The target is an HNH nuclease domain-containing protein from Bacteroidota, possibly just one domain of it: MIKGKNKSFWNEEWKLLVLKNADEKYKYKISNYGRIVSFTKDSENGQLLKLISSQGYKALQYKDKNRKVLSNYIHRLVAEYFLDPPLENQNIVMHIDYNRTNNYYQNLKWGTHRERFDHWKKFKSDWFDNKKQEKPSYSKLTESQVKLLKKKLLDPNRRTRLKIIARQFGVSEMQLHRIKTGENWGHIKV

The starting binder is a nanobody: EVQLVESGGGLVQPGRSLTLSCAASGFTVRGNYVGWYRQAPGKQRELVAAIGNGNIRYADSVKGRFTISRDNAKNSIYLQMNSLRPEDTALYYCALRDFSGRLTLGGGKTYWGQGTQVTVSS

This is the structural model for those sequences.
Amino acid sequence: MIKGKNKSFWNEEWKLLVLKNADEKYKYKISNYGRIVSFTKDSENGQLLKLISSQGYKALQYKDKNRKVLSNYIHRLVAEYFLDPPLENQNIVMHIDYNRTNNYYQNLKWGTHRERFDHWKKFKSDWFDNKKQEKPSYSKLTESQVKLLKKKLLDPNRRTRLKIIARQFGVSEMQLHRIKTGENWGHIKV
Amino acid sequence: EVQLVESGGGLVQPGRSLTLSCAASGFTVRGNYVGWYRQAPGKQRELVAAIGNGNIRYADSVKGRFTISRDNAKNSIYLQMNSLRPEDTALYYCALRDFSGRLTLGGGKTYWGQGTQVTVSS
């Protein structure tokens, strides 16, 4: 359990991080969110480390006993500590949501070279499709999504807050207000 | 030089047990992925069990029957195989996968033993 100003998230788990080439004086823990805490200087409270960025991935820098700088990708460390061990040909750790900085363990999976290639192809395809669909801001939604939104917004018994609904549909609360008032998508009836 | 030496294989009757051992030298088993793989004649090599940094994986076909363990003081890895079946007949390999110390997106070096034969037959 991490104390003080570096308080853990409600479902954050911490494990002792062993970096076999690191100077033995370094005492680290890693979390299932990809956070690193060092107890090297502050053995009681620990210090949350600032991670570097390399090729868009988060990485931990440290030194061996000869002061040589070493680095490890965080997503690989999280996978090593929090995912089941990989199968023989699963040598790669992939970010399921394509966000290289989202190292929450459930966003990571071990995969093969082929799976990484297919995953990358789908990302490029989804990226191009999303760019083609992003015209004026109000055109992000499909007609079916607007119908569902209007049903939720006009329900007098609605208990879900607008902030939650906006997040569910990937829009702002202002866009929801415009849909509710008919300023946007007024031709869609529910 | 990294060496992995398997032992404990042999011929056994169905339903019996065996314990495989793997002694490692030139490399520390602590903090690394270590595991047992097997290859039956005419089949591809498959993972049987692996142990990493507090996490363990078993192939579905051996789950509940096999137990992997690691003894860091002896720098050794074990596979307890219970309720053996003819389908478990294979050449069993100890393997160590080194993922540490690199900024790489994939891979790492895998070290293999020469294997120990397990044959389960009446």

All structures and binding outcomes here come from calculation, not experiment. Numbering is sequential along each chain rather than by an antibody scheme.

The site has two main patches. The target's stretch from E80 to N91, mostly loop, meets CDR2, the framework and the binder's Y33 and R97. The target's Y57, S71, Y73 and R76 meet CDR3, and its K20 also touches CDR1 and CDR3. Below, changed positions belong to the binder, and the residues they contact belong to the target. Each candidate is built on and compared with the template, the best design so far.

The first candidate changes R to Y at position 97, S to T at 100 and L to F at 103. R97 hydrogen-bonds to N91 and the backbone of L87 and Q90, S100 rests against K20, and L103 against S71 and Y73. Predicted affinity is far lower. The binder cannot be placed reliably, so contacts offer no explanation.

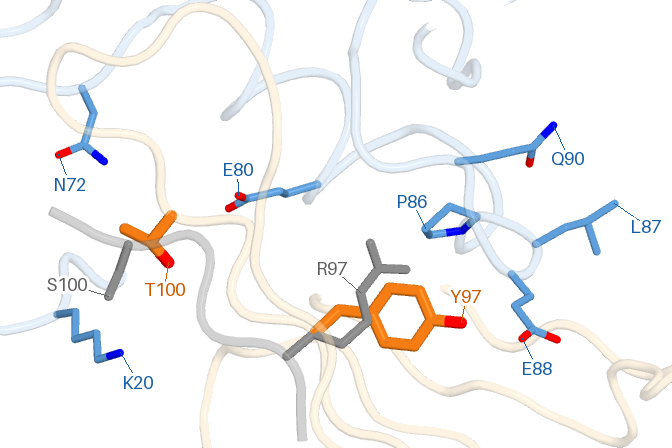
R to Y at 97 and S to T at 100 near target K20 and L87, with old side chains gray, new ones orange and target residues blue. These views use one predicted model apiece and draw its polar contacts as dashes; some don't hold up in repeat predictions, and the text doesn't count them.

Next comes N to R at position 55, where asparagine bonds to the L83 backbone and touches P85. The change is predicted to be tolerated. Arginine contacts F82 and L83 and forms a salt bridge with D84, apparently an even trade, and the template stays.

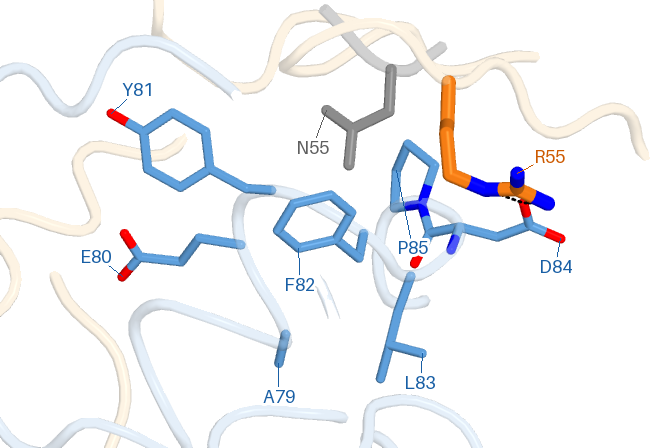
N to R at 55, beside target L83, D84 and P85.

Three CDR3 changes follow: G to S at position 101, R to M at 102 and T to I at 104. The old residues only graze the patch formed by S71, N72, Y73 and R76. This candidate scores above the template and replaces it. S101 hydrogen-bonds to N72, pairs backbones with Y73 and touches L77, while M102 meets L70. I104 lies against Q55, Y57 and Y73, its backbone bonding to H75. Fuller coverage of this patch probably helps, though no single change can be credited.

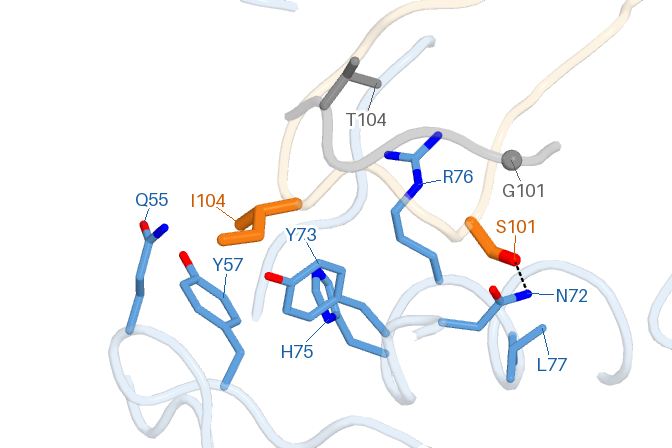
G to S at 101 and T to I at 104 near target Y57, N72 and Y73, with the old binder superimposed on the new pose.

In the new template, L103 bonds to R76 through its backbone. Changing L to S at position 103 leaves predicted affinity about level and is not kept. Serine only brushes Y73 and R76, suggesting that the leucine contributes little.

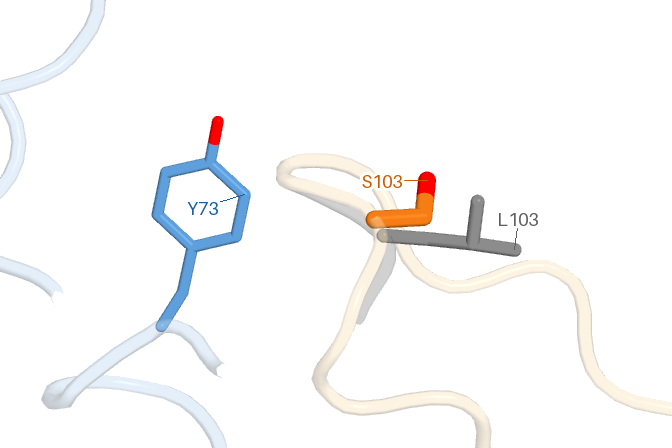
L to S at 103, beside target Y73.

The next candidate combines G to A at position 31, R to H at 57 and F to L at 99. G31 skims K20, R57 bonds to the P85 backbone and contacts P85 and L87, and F99 lies against P86 and N91. It scores far below the template. With no dependable pose, the cause remains open.

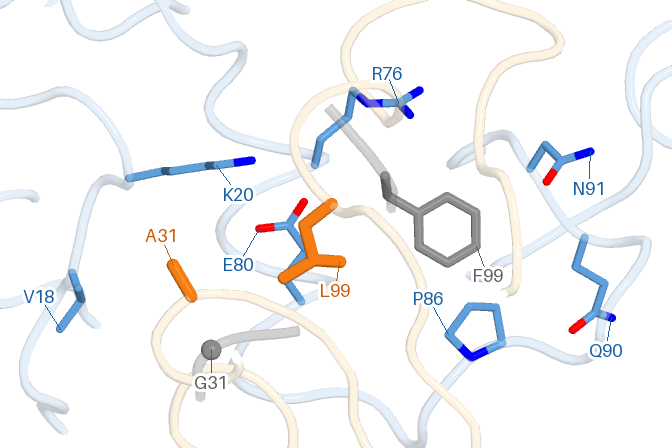
F to L at 99 and G to A at 31, near target K20, P86 and N91.

G to L at position 52 adds a side chain where glycine hardly reaches P85. The modelled interaction gets stronger, and this becomes the template. Leucine settles against E80 and P85, while the binder's Y33 and N53 gain hydrogen bonds to the backbone of P86 and E80, respectively. It likely fills a gap beside the proline ring.

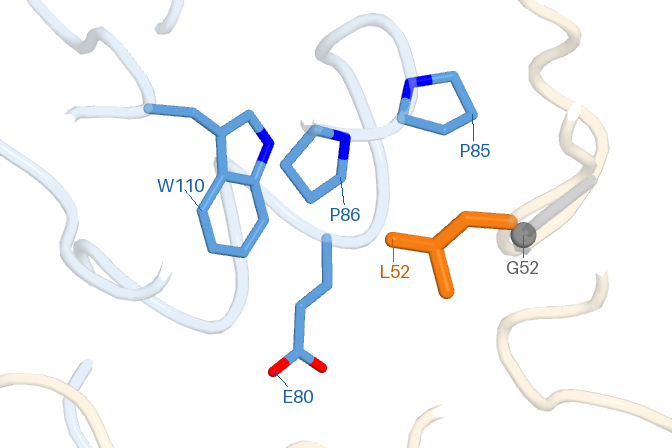
G to L at 52, near target E80 and P85.

L to K at position 52 then puts a charge where leucine meets E80 and P85. This is predicted to be severely damaging. Lysine forms a salt bridge with E80 but leaves P85, and both newly gained hydrogen bonds disappear. Nonpolar fit seems to matter more here than charge pairing.

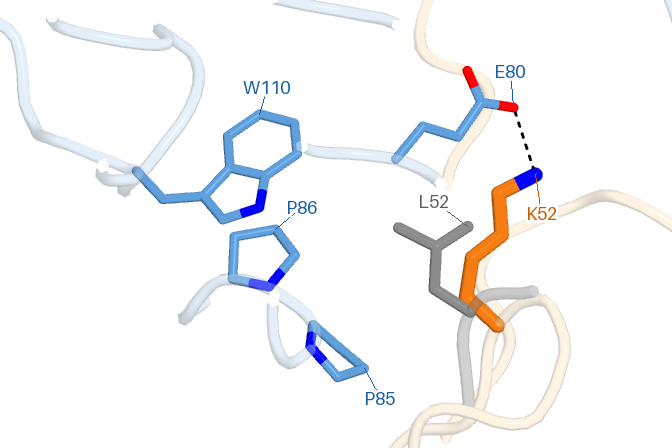
L to K at 52, near target E80 and P85.

R to L at position 97 replaces the arginine that bonds to L87, Q90 and N91. Predicted affinity is much lower. Leucine merely grazes E88, and the binder's R45 loses its salt bridge to that residue. A hydrocarbon side chain cannot donate hydrogen bonds, which probably loosens the hold on this loop.

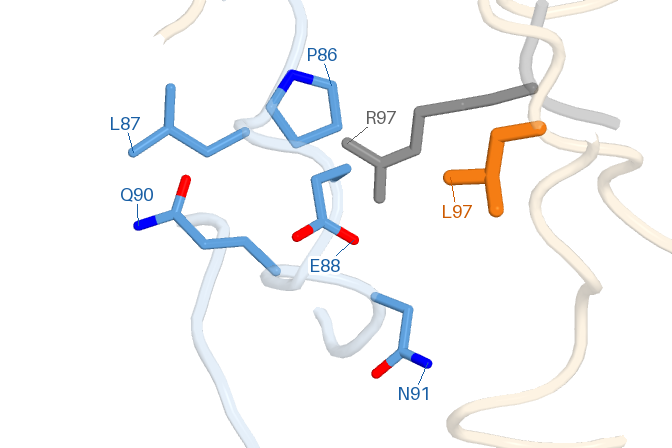
R to L at 97, facing target L87, E88 and Q90.

R to H at position 97 offers those same three partners a polar ring. The modelled interaction gets far weaker. Histidine keeps no stable contact, so polarity without arginine's reach appears insufficient.

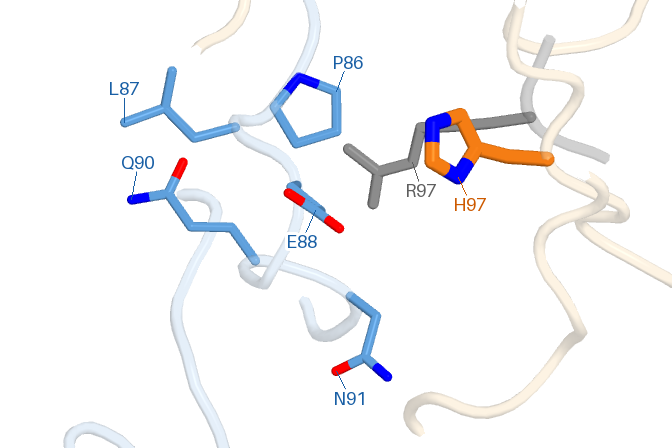
R to H at 97, facing target L87, Q90 and N91.

Another candidate changes A to R at position 50, N to V at 55 and I to F at 104. A50 touches P85, N55 now contacts L83, P85 and the Y81 backbone, and I104 covers Q55, Y57 and Y73. It scores far below the template and has no reliable pose. Crowding by the larger side chains is plausible but unproven.

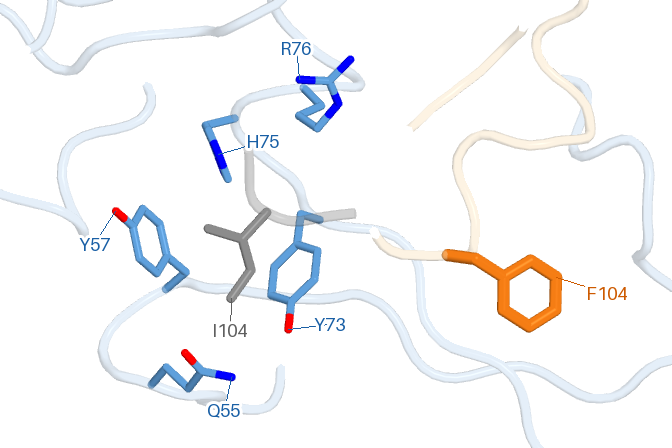
I to F at 104 near target Y57 and Y73, with the candidate superimposed on the template's pose.

Next are N to Q at position 53, N to S at 55 and S to D at 101. The asparagines line E80, Y81, L83 and P85, while S101 engages N72, Y73 and L77. Predicted affinity is much lower. Q53 hydrogen-bonds to E80 and Y81, but S55 retains only P85 and D101 has no lasting contact. Losses on both patches may outweigh the new bonds.

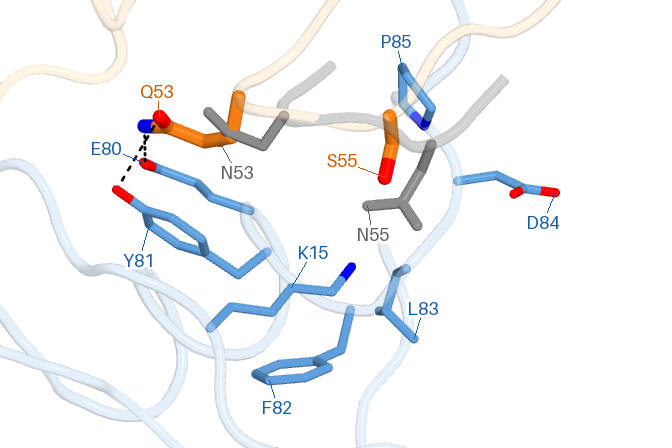
N to S at 55 and N to Q at 53, near target E80, Y81 and P85.

N to Y at position 32 comes with I to Y at 56 and R to E at 97. N32 bonds to K20, I56 skims D84 and P85, and R97 holds the loop. The set is predicted to be highly damaging. Y32 and E97 find no steady partner, and Y56 stays peripheral. Losing arginine could be enough to explain this, though it is not isolated here.

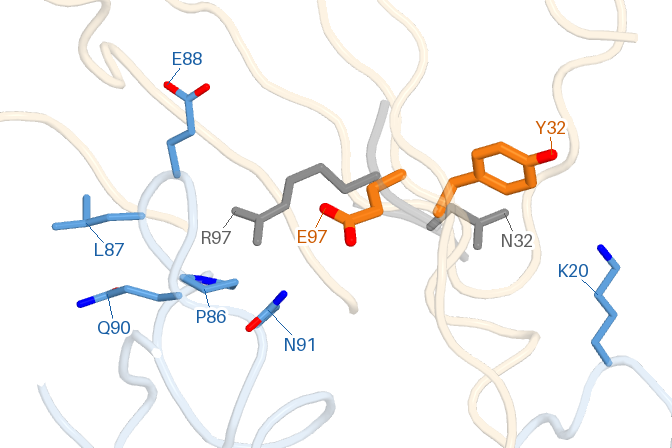
R to E at 97 and N to Y at 32, near target K20, E88 and Q90.

S to Y at position 101 enlarges the residue contacting N72, Y73 and L77. It is predicted to be tolerated, and the template stays. Tyrosine leans on N72 without serine's hydrogen bonds, so either those bonds are dispensable or the ring compensates.

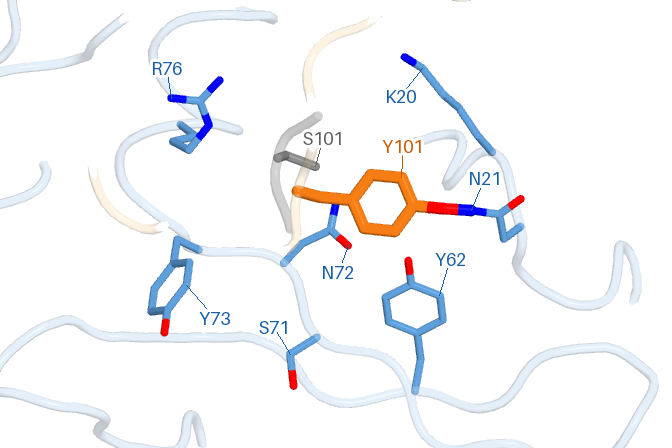
S to Y at 101, near target N72 and Y73.

R to F at position 97 substitutes an aromatic ring for the group bonding to L87, Q90 and N91. The candidate scores far below the template. Phenylalanine makes no persistent contact, and the binder's S100 and S101 lose backbone bonds to R76 and Y73. Arginine may therefore also help position the rest of CDR3.

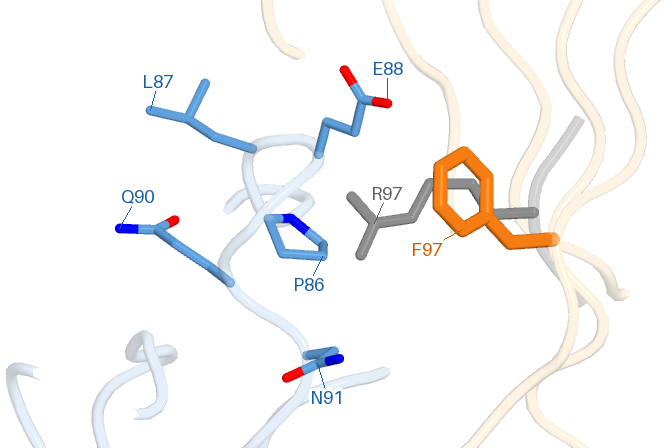
R to F at 97, facing target L87, Q90 and N91.

R to D at position 97, S to D at 101 and L to S at 103 alter residues bonded to the loop, to N72 and Y73, and to R76, respectively. The modelled interaction gets weaker. Neither aspartate holds a contact, and S103 just brushes Y73. The contacts do not explain why the drop is smaller than with single changes at 97.

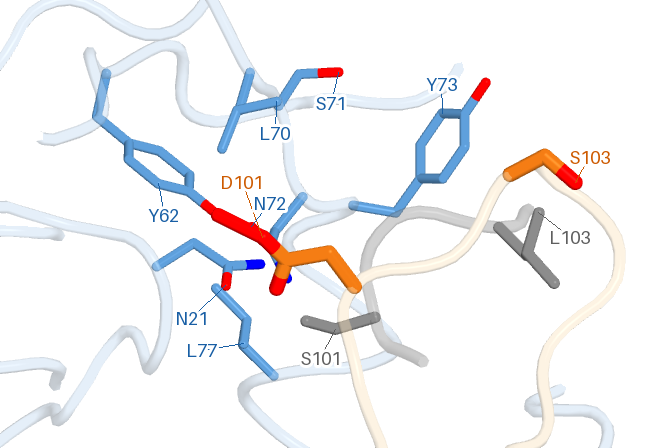
S to D at 101 and L to S at 103, near target N72 and Y73.

R to K at position 97 is joined by two reversions, S to G at 101 and I to T at 104. The outgoing residues hold the loop and the patch around Y73. Predicted affinity is lower. All three replacements make only glancing contact. Lysine keeps the charge but lacks arginine's forked head, which likely serves several hydrogen-bond acceptors at once.

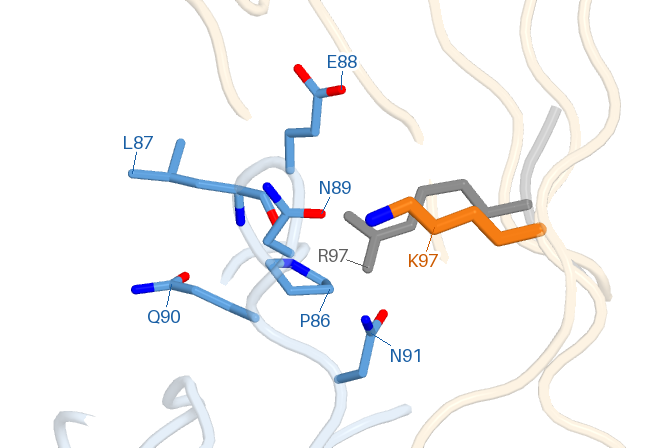
R to K at 97, facing target L87, E88, N89 and N91.

N to I at position 53 accompanies L to S at 103 and I to S at 104. N53 contacts Y81 and the E80 backbone, L103 bonds to R76, and I104 covers Q55, Y57 and Y73. The candidate scores level with the template and is not adopted. I53 still meets E80 and Y81, and S104 both Y57 and Y73, which may preserve enough packing.

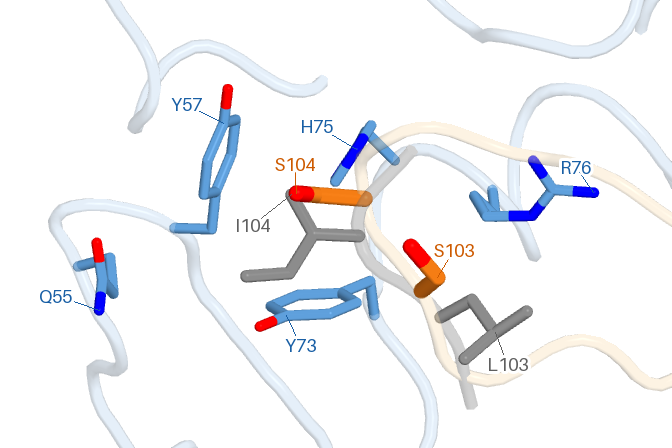
I to S at 104 and L to S at 103, near target Y57, Y73 and R76.

L to Y at position 105 replaces a leucine now resting on R116. Predicted affinity is essentially unchanged, so leucine stays. Tyrosine keeps R116, reaches I92 and hydrogen-bonds to Y57, and it is unclear why these additions bring no gain.

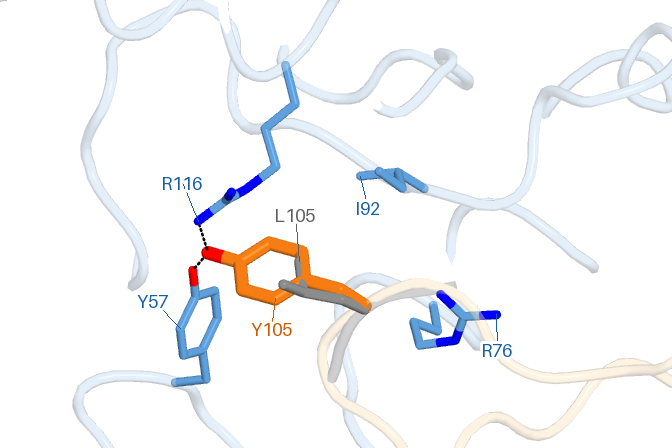
L to Y at 105, near target Y57, I92 and R116.

The best design carries G to L at position 52, G to S at 101, R to M at 102 and T to I at 104. Its predicted affinity is far higher than the starting design's, and its interface is modelled with moderate confidence.

Its sequence is: EVQLVESGGGLVQPGRSLTLSCAASGFTVRGNYVGWYRQAPGKQRELVAAILNGNIRYADSVKGRFTISRDNAKNSIYLQMNSLRPEDTALYYCALRDFSSMLILGGGKTYWGQGTQVTVSS

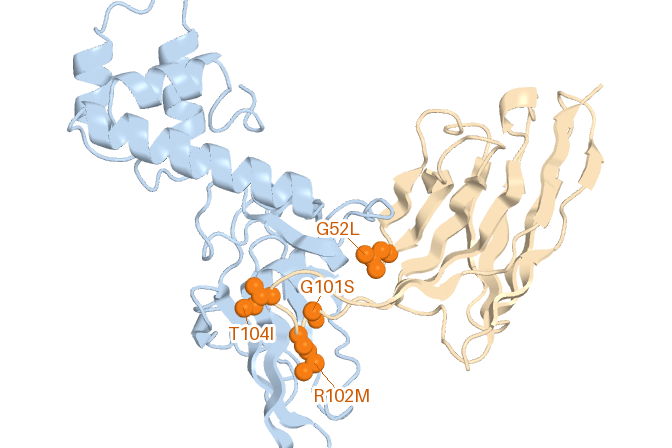
The whole final complex, with the target pale blue, the binder pale orange and changed side chains as orange spheres.

The predictions favor, above all, keeping arginine at binder position 97 to hydrogen-bond with the target's L87, Q90 and N91. Every candidate that replaces it scores lower, even the one with lysine. At 52 they favor nonpolar leucine against the target's E80 and P85, over glycine or lysine. Around these, the binder retains Y33, R57 and F99 on the target's P85 and P86, and salt bridges from R45 to E88 and from D98 to K20, though none is tested alone.

On the patch around the target's Y73, the predictions favor S101, M102 and I104 as a group. There is latitude here, since tyrosine at 101 or 105 and serine at 103 are each tolerated, as is arginine at 55 on the other patch. Aspartate at 101 is best avoided, although it appears only alongside other changes. A new salt bridge is no assurance of higher predicted affinity, particularly when it costs packing against the target's P85.